The site on this target, a DUF2158 domain-containing protein, poses a problem of mixed chemistry. Tryptophan, methionine and small aliphatic side chains offer nonpolar surface, but they lie among glutamates and exposed backbone groups that need polar partners once water is displaced. The binder is a 124-residue nanobody. All structures and binding outcomes described here are computational predictions, and none comes from an assay.

Target sequence: MSFEPGDTVQLKSGGPLMTVEQVGKAAMTGEDTVWCVWFEKVGSRQARQEATFRPTSLEKSSPSYGGSFSVSRA

Starting nanobody: QVQLVESGGGLVQAGGSLRLSCAASRYTSSRYVSAWFRRAPGKEREFVAAINWSGSRTYYADSVKGRFTISRDHAKNTVSLQMNSLRPEDTAVYYCAIAETPFDDVPIDGLKYWGQGTRVTVSA

Co-folded model of the target and the binder:
């Protein structure tokens, strides 16, 4: 799975929708890494959140991308 | 254009210590992440250590944890690598590199400024 800046993604295990800012090997780990950002509501404000992930932990997910929600019947 | 100059390399016996320094050739007001890499003959360049702008986060390759310490001095615009308990496998040319960034980490290919390297030789 390859990602590009601007992709919308989420953890395969679930979690918030995130936007990819950067992709590459991280300087501090040497591992393939995806830099993601998103906003969380904190009281009446939005707080910018950021985190890094391994590419294998993420899947593309884009409501505005025209992609569909995979709905499990289980 | 920023130039980085490493110093402090040399020949040392196994078990010894060296302190490498990396100085920027000009002042920049931008925040940056700093890292040390090394390249042994015939091998790929490998990550050694990194430090964020504030110095609050440091990262080390497993092969150097507990032996090497990265630090920075904003007043001198320098980053240092204290190398203790040196082993022959630490023999390499050591390079410092920086990336201007507001983040605490950066892709390796975002490290745009590299020094010329300083040679470290650790004899048995």
């Amino acid at each position: 799975m390859s990602f590009e800046p601007g992709d919308t993604v989420q953890l395969k295990s679930g979690g918030p929708l995130m936007t990819v800012e950067q992709v590459g090997k991280a300087a501090m780990t040497g591992e393939d890494t995806v830099w993601c950002v998103w906003f969380e509501k904190v009281g009446s404000r939005q707080a910018r959140q950021e985190a890094t992930f391994r590419p294998t932990s993420l899947e593309k997910s884009s409501p505005s991308y025209g992609g569909s929600f995979s709905v499990s019947r289980a | 254009q920023v130039q980085l100059v490493e110093s402090g390399g040399g020949l040392v016996q196994a078990g010894g210590s060296l302190r490498l320094s990396c100085a920027a050739s000009r002042y920049t007001s931008s925040r940056y992440v700093s890292a040390w890499f090394r390249r042994a003959p015939g091998k790929e360049r490998e990550f050694v250590a990194a430090i964020n702008w504030s110095g609050s986060r440091t990262y080390y390759a497993d092969s150097v944890k507990g032996r090497f310490t990265i630090s920075r001095d904003h007043a001198k615009n320098t980053v240092s690598l204290q190398m203790n308990s040196l082993r022959p496998e630490d023999t390499a040319v050591y390079y410092c590199a920086i990336a201007e960034t507001p983040f605490d980490d950066v892709p390796i290919d975002g490290l745009k400024y590299w020094g010329q390297g300083t040679r470290v030789t650790v004899s048995a």

Numbering is sequential along each chain and follows no antibody scheme. At the start, CDR3 makes backbone hydrogen bonds with target K25 and A27, while CDR2 rests against target M28. Each candidate adds script-chosen binder mutations to the best design so far, called the parent.

The first candidate carries D105M and V106Y in CDR3. D105 lies against target A26 and M28 and hydrogen-bonds to the backbone of A27 and M28, while binder V106 pairs its backbone with that of target A27. Were the binder to take on both mutations, the predicted result would be a loss of binding. No reliable pose emerges, and neither mutation can be blamed individually.

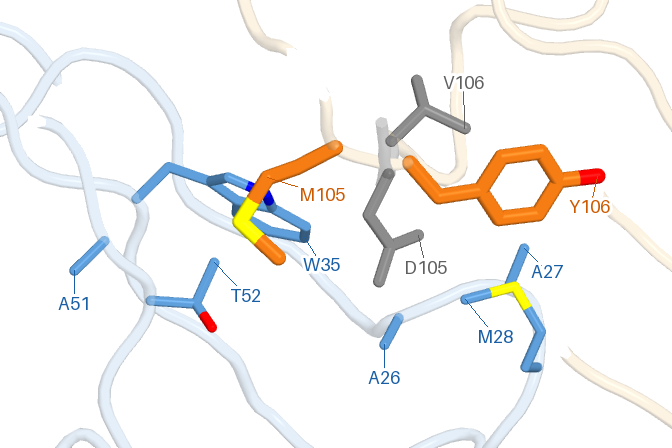
D105M and V106Y are shown near target A26, A27 and M28, with old side chains gray, new ones orange and target residues blue. Only one of the repeated predictions is pictured each time, with dashes for its possible hydrogen bonds; a bond that most other predictions lack is treated as absent in the text.

D105N removes the charge from the same aspartate, and P107G removes a CDR3 ring that rests on target Q22 and W35. For this variant, predicted affinity falls relative to the parent. Its placement is uncertain, though glycine plausibly costs both packing and loop rigidity.

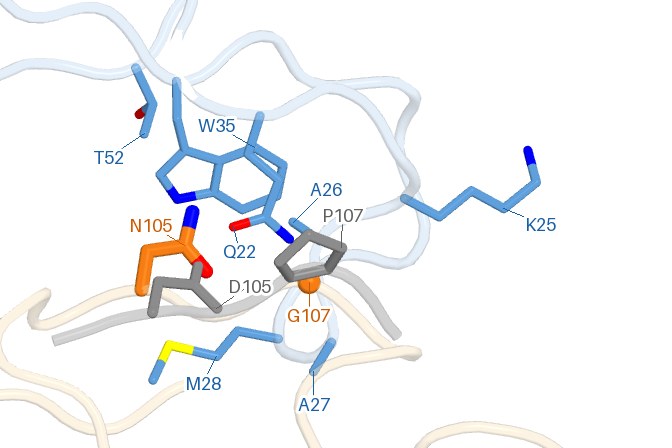
D105N and P107G are shown with target Q22, A26, M28 and W35.

I51E alters a CDR2 residue that grazes target M28, and F103W enlarges a CDR3 ring lying against target E50. With these mutations, affinity is expected to stay about the same, and the parent is retained. E51 remains peripheral. W103 hydrogen-bonds to target E21 and spreads over W35, V37, E50, A51 and T52, a broader footprint that brings this pair no evident advantage.

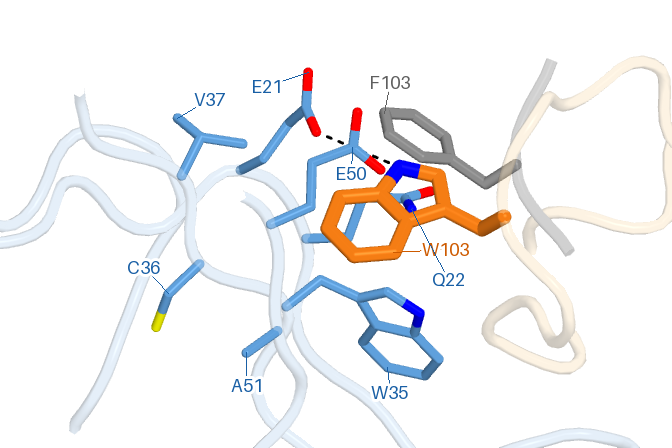
F103W is shown with target E21, W35, V37 and E50.

T28L changes a CDR1 residue with no persistent target contact. It comes with I108Q in CDR3, where isoleucine pairs with the backbone of target K25 and touches K25, A26 and A27. The combination greatly improves predicted affinity and becomes the parent.

Q108 keeps the backbone bond and the packing on target K25 and A27, while binder L28 still has no lasting contact. In CDR2, A50 and Y59 now reach target A27, and R57 reaches target M28. The nanobody may be seating itself better, but the contacts do not reveal which mutation is responsible.

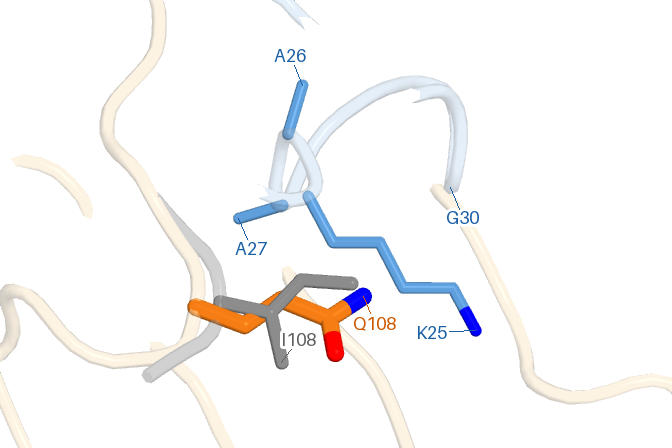
I108Q is shown beside target K25, A26 and A27.

F103Y is next paired with D105V. In the new parent, F103 covers target W35, V37, E50 and A51, and D105 supplements its earlier contacts with packing and a backbone hydrogen bond to target W35. In the presence of both mutations, modelled binding appears essentially unaffected, and neither is kept.

Y103 hydrogen-bonds to target E21 and the C36 backbone, and V105 touches target A26, M28 and T52. Binder R31 gains a salt bridge to target E50, and binder F47 and V106 meet target M28. These gains may be offset by the loss of the aspartate's side-chain hydrogen bonds and the recently acquired CDR2 contacts.

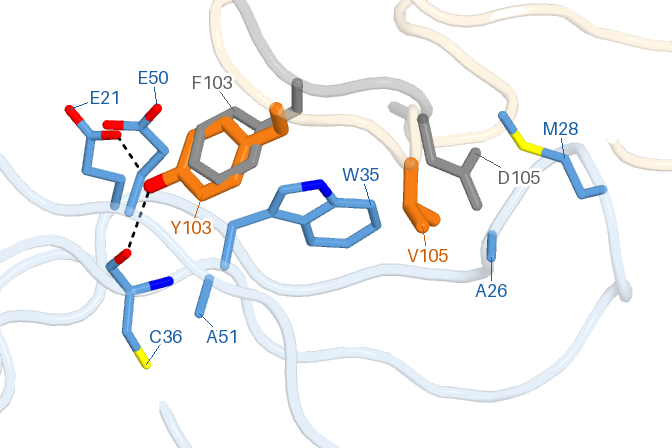
F103Y and D105V are shown with target E21, M28, W35 and C36.

Y59L and F103I make two aromatic residues aliphatic. Y59 lies along target A27 through G30 and hydrogen-bonds to the T29 backbone, while binder F103 covers the strand surface around target W35. Were the binder to adopt them, the result would be a large predicted loss of binding. No dependable pose is found, perhaps because branched side chains cannot cover what the flat rings do.

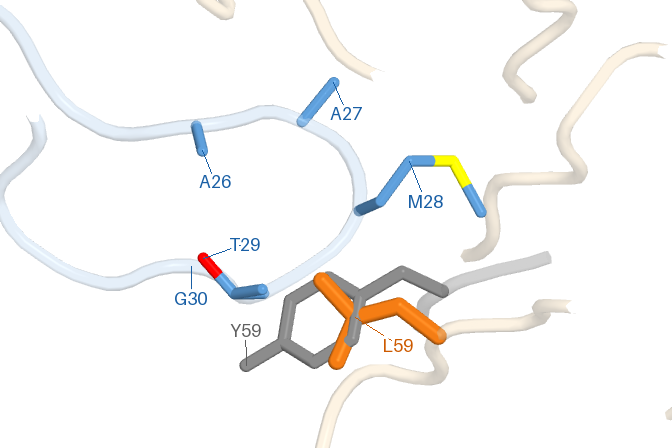
Y59L is shown beside target A27, M28, T29 and G30.

R57Y and Q108Y place tyrosines where arginine touches target M28 and glutamine lies along target K25 and A27. For this variant, computed affinity falls steeply. The complex is poorly defined, so crowding by the rigid rings is only a conjecture.

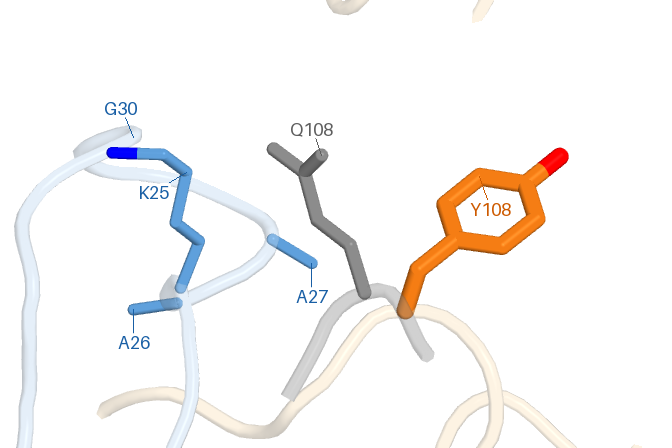
Q108Y is shown with target K25, A26 and A27.

V106Y and Q108K alter the residues whose backbones pair with target A27 and K25, respectively. With these changes, affinity is expected to decrease sharply. The model settles on no clear arrangement. Tyrosine, also present in the first candidate, may disturb the pairing, and lysine may be repelled by target K25.

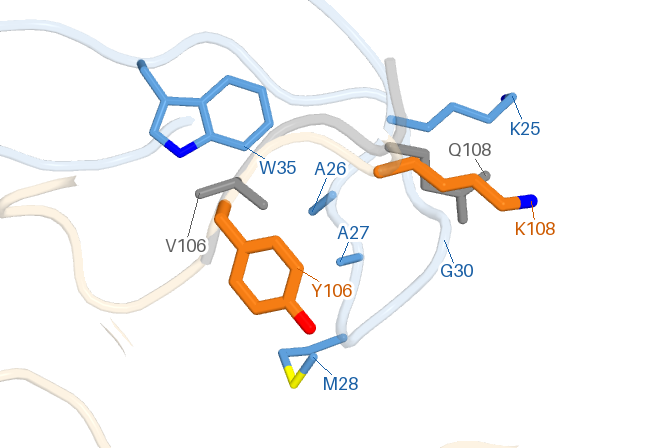
V106Y and Q108K are shown with target K25, A27 and M28.

A50F enlarges a small CDR2 residue touching target A27 and M28, while D105V removes the carboxylate bonded to their backbone. The pair greatly weakens predicted affinity and leaves no trustworthy pose. Since V105 is tolerated alongside F103Y, suspicion falls on the bulk of phenylalanine, although A50F is not tested alone.

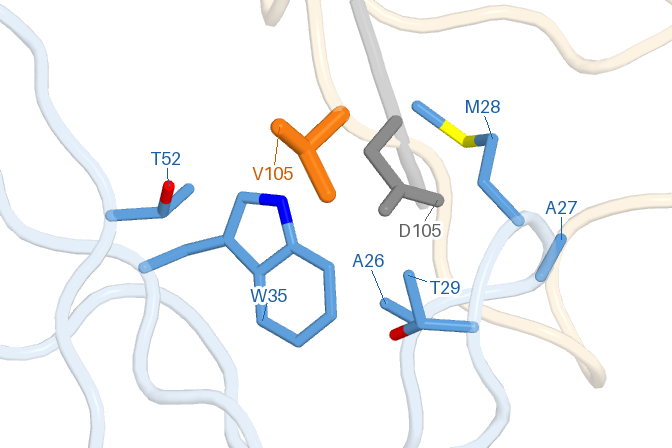
D105V is shown near target A26, A27, M28 and W35.

V33W changes a CDR1 residue at the fringe of target M28, and P107I replaces the proline against target Q22 and W35. In their presence, modelled binding appears severely diminished. The binder cannot be placed with confidence. Losing proline's restraint on the loop could account for both this result and the P107G candidate, but the added tryptophan may also interfere.

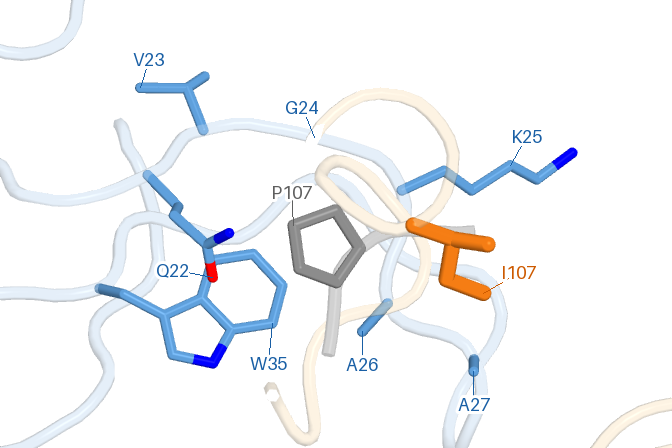
P107I is shown near target Q22 and W35, with the variant laid onto the parent's pose.

Y59A strips away the ring lying along target A27 through G30, and D105E lengthens the side chain bonded to the backbone of target A27 and M28. Were both adopted, the predicted result would be much weaker binding. No firm pose is available, but lost packing and a misplaced carboxylate are both plausible causes.

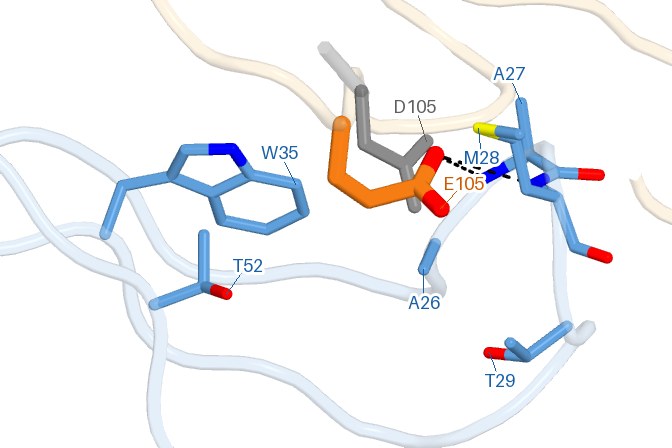
D105E is shown with target A27, M28 and W35.

Y59T shortens the same tyrosine, and V106M changes the residue paired with the backbone of target A27. For this variant, predicted affinity drops far below the parent's, and the binding geometry is unresolved. Leucine, alanine and threonine at binder position 59 all accompany large losses, which suggests that the ring matters, although each comes with a second mutation.

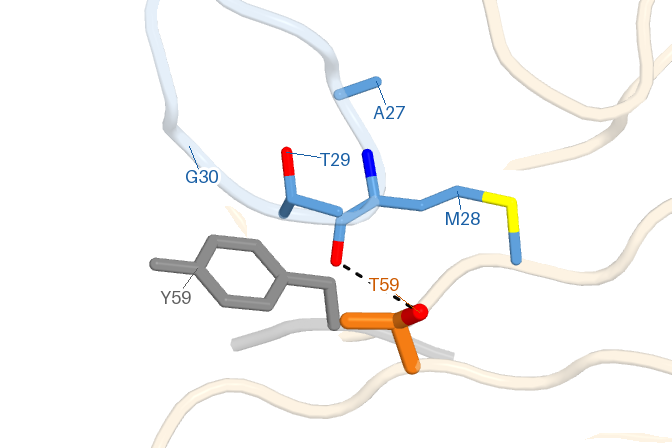
Y59T is shown beside target A27, M28, T29 and G30.

I51T alters the residue that skims target M28, and F103W enlarges the ring over target W35, V37, E50 and A51. With these mutations, affinity is expected to decrease. W103 again hydrogen-bonds to target E21 but misses A51, while binder Y59 loses target A27 and binder P102 loses target E50. T51 stays marginal. The indole may fit without improving the seating of its neighbors, as neither candidate containing it surpasses its parent.

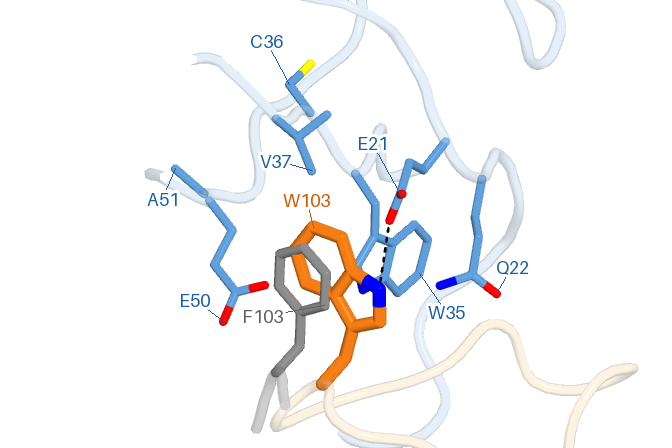
F103W is shown among target E21, W35, V37, E50 and A51.

D105V, replacing the aspartate against target A26, M28 and W35, now comes with L111F, at a CDR3 position lacking any stable target contact. This combination improves predicted affinity, and both mutations are carried forward.

F111 reaches target A27. V105 lies against target A26, W35 and T52 and keeps its backbone bond to W35. Binder F47, in the framework, and V106 close on target M28, while the CDR2 contacts gained earlier are lost. A similar exchange accompanies F103Y with D105V at no net benefit, so the new F111 contact may be what tips the balance.

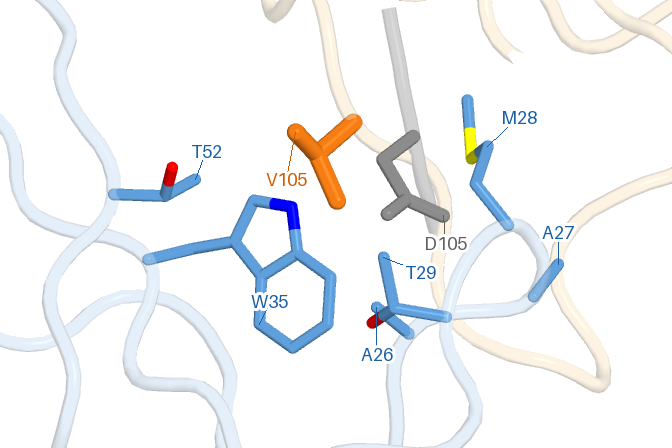
D105V is shown with target A26, M28, W35 and T52.

F103I removes the ring spanning target W35 to V37 and E50 to T52, and F111Y adds a hydroxyl to the ring on target A27. In their presence, computed binding appears greatly diminished, with no credible pose. Both candidates containing I103 fare badly, consistent with a preference for an aromatic there, though a cost from Y111 cannot be excluded.

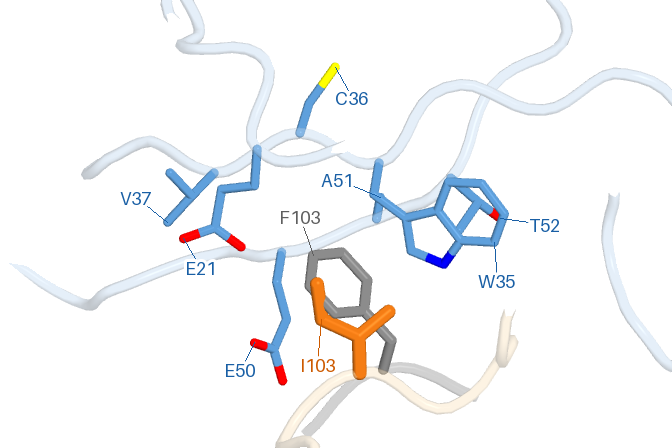
F103I is shown against target W35, V37, E50 and T52.

Y59W enlarges a ring that now touches only target M28, and F103Y adds a hydroxyl to the ring over the target's W35 and E50 strands. Were the binder to take on both, the predicted result would be better binding, and this candidate becomes the parent.

W59 stays on target M28, and Y103 retains most of its packing while hydrogen-bonding to target E21 and the C36 backbone. Tyrosine seems suited to a nonpolar patch with a polar rim, and an indole offers methionine a broad face. The credit cannot be divided, particularly as F103Y also appears in an earlier, neutral pair.

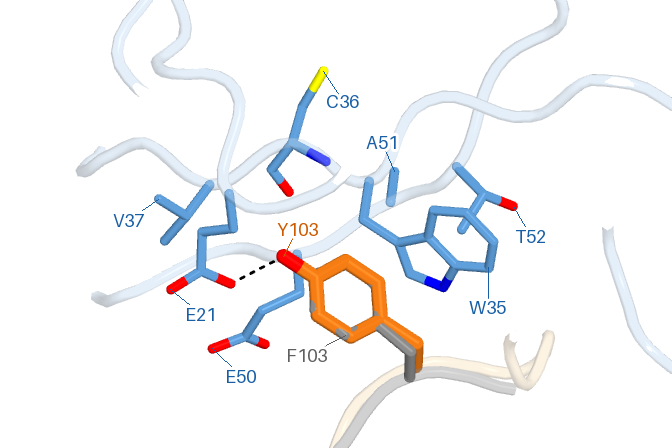
F103Y is shown with target E21, W35, C36 and E50.

P102H replaces a CDR3 proline resting on target E50, and Y103D replaces the tyrosine bonded to target E21 and C36. With these mutations, affinity is expected to decrease greatly. H102 hydrogen-bonds to target E50 and D103 to target T52, but the ring's packing is gone and binder Q108 loses its hold on target K25. The new polar contacts apparently cannot compensate, and aspartate is probably unwelcome near two target glutamates.

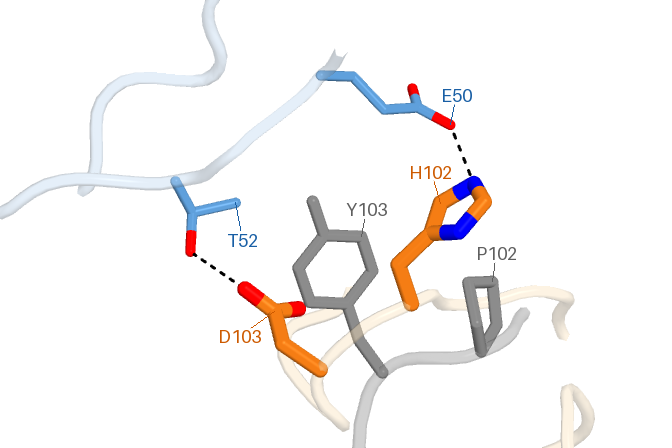
Y103D and P102H are shown near target E50 and T52, with the parent laid onto the new pose.

P102E changes the same proline beside target E50, and V105D restores aspartate where valine touches target A26, M28 and T52. The pair strongly weakens predicted affinity. E102 brings its negative charge close to target E50, while D105 hydrogen-bonds to target T52 without recovering its former bonds to A27 and M28. Repulsion is a likely contributor, since earlier parents accommodate D105, though the reversion may also cost packing.

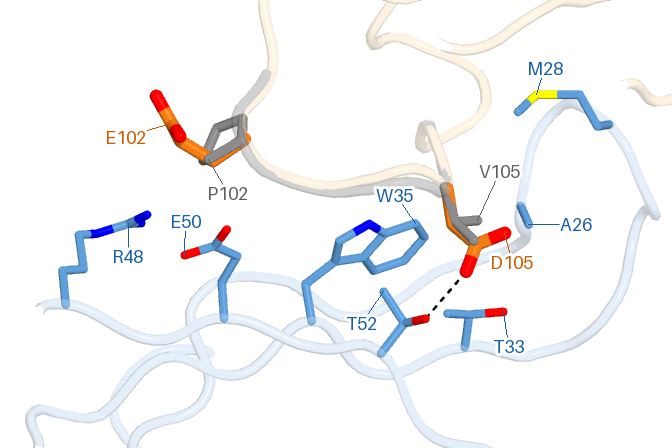
V105D and P102E are shown with target A26, M28, W35, E50 and T52.

The best design overall carries T28L, Y59W, F103Y, D105V, I108Q and L111F. It is predicted to bind far better than the starting nanobody, and its interface is modelled with confidence.

Final nanobody: QVQLVESGGGLVQAGGSLRLSCAASRYLSSRYVSAWFRRAPGKEREFVAAINWSGSRTWYADSVKGRFTISRDHAKNTVSLQMNSLRPEDTAVYYCAIAETPYDVVPQDGFKYWGQGTRVTVSA

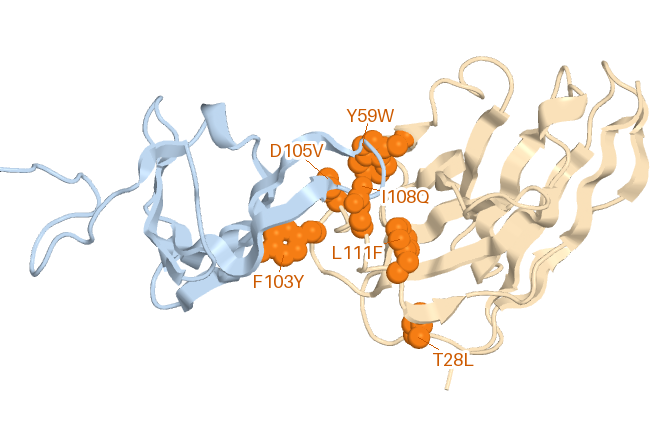
The final complex is shown with the target pale blue, the binder pale orange and side chains that differ from the start as orange spheres.

The predictions favor a binder that pairs its CDR3 backbone with this target and surrounds the target's A27 and M28 with nonpolar side chains. Binder V106 and Q108 supply the pairing, with P107 between them resting on target Q22 and W35. Binder F47, W59, V105 and V106 gather around target M28, and F111 covers target A27. On the neighboring strands, the preference is for an aromatic at binder position 103, where tyrosine can both pack and reach target E21 and C36. Because the favorable mutations arrive in pairs, their individual contributions remain uncertain, including that of binder L28 outside the interface.

With the same caution, the predictions disfavor nonaromatic residues at binder positions 59 and 103, replacement of the prolines at 102 and 107, added bulk at 50 and 106, tyrosine or lysine at 108, and acidic side chains facing target E50.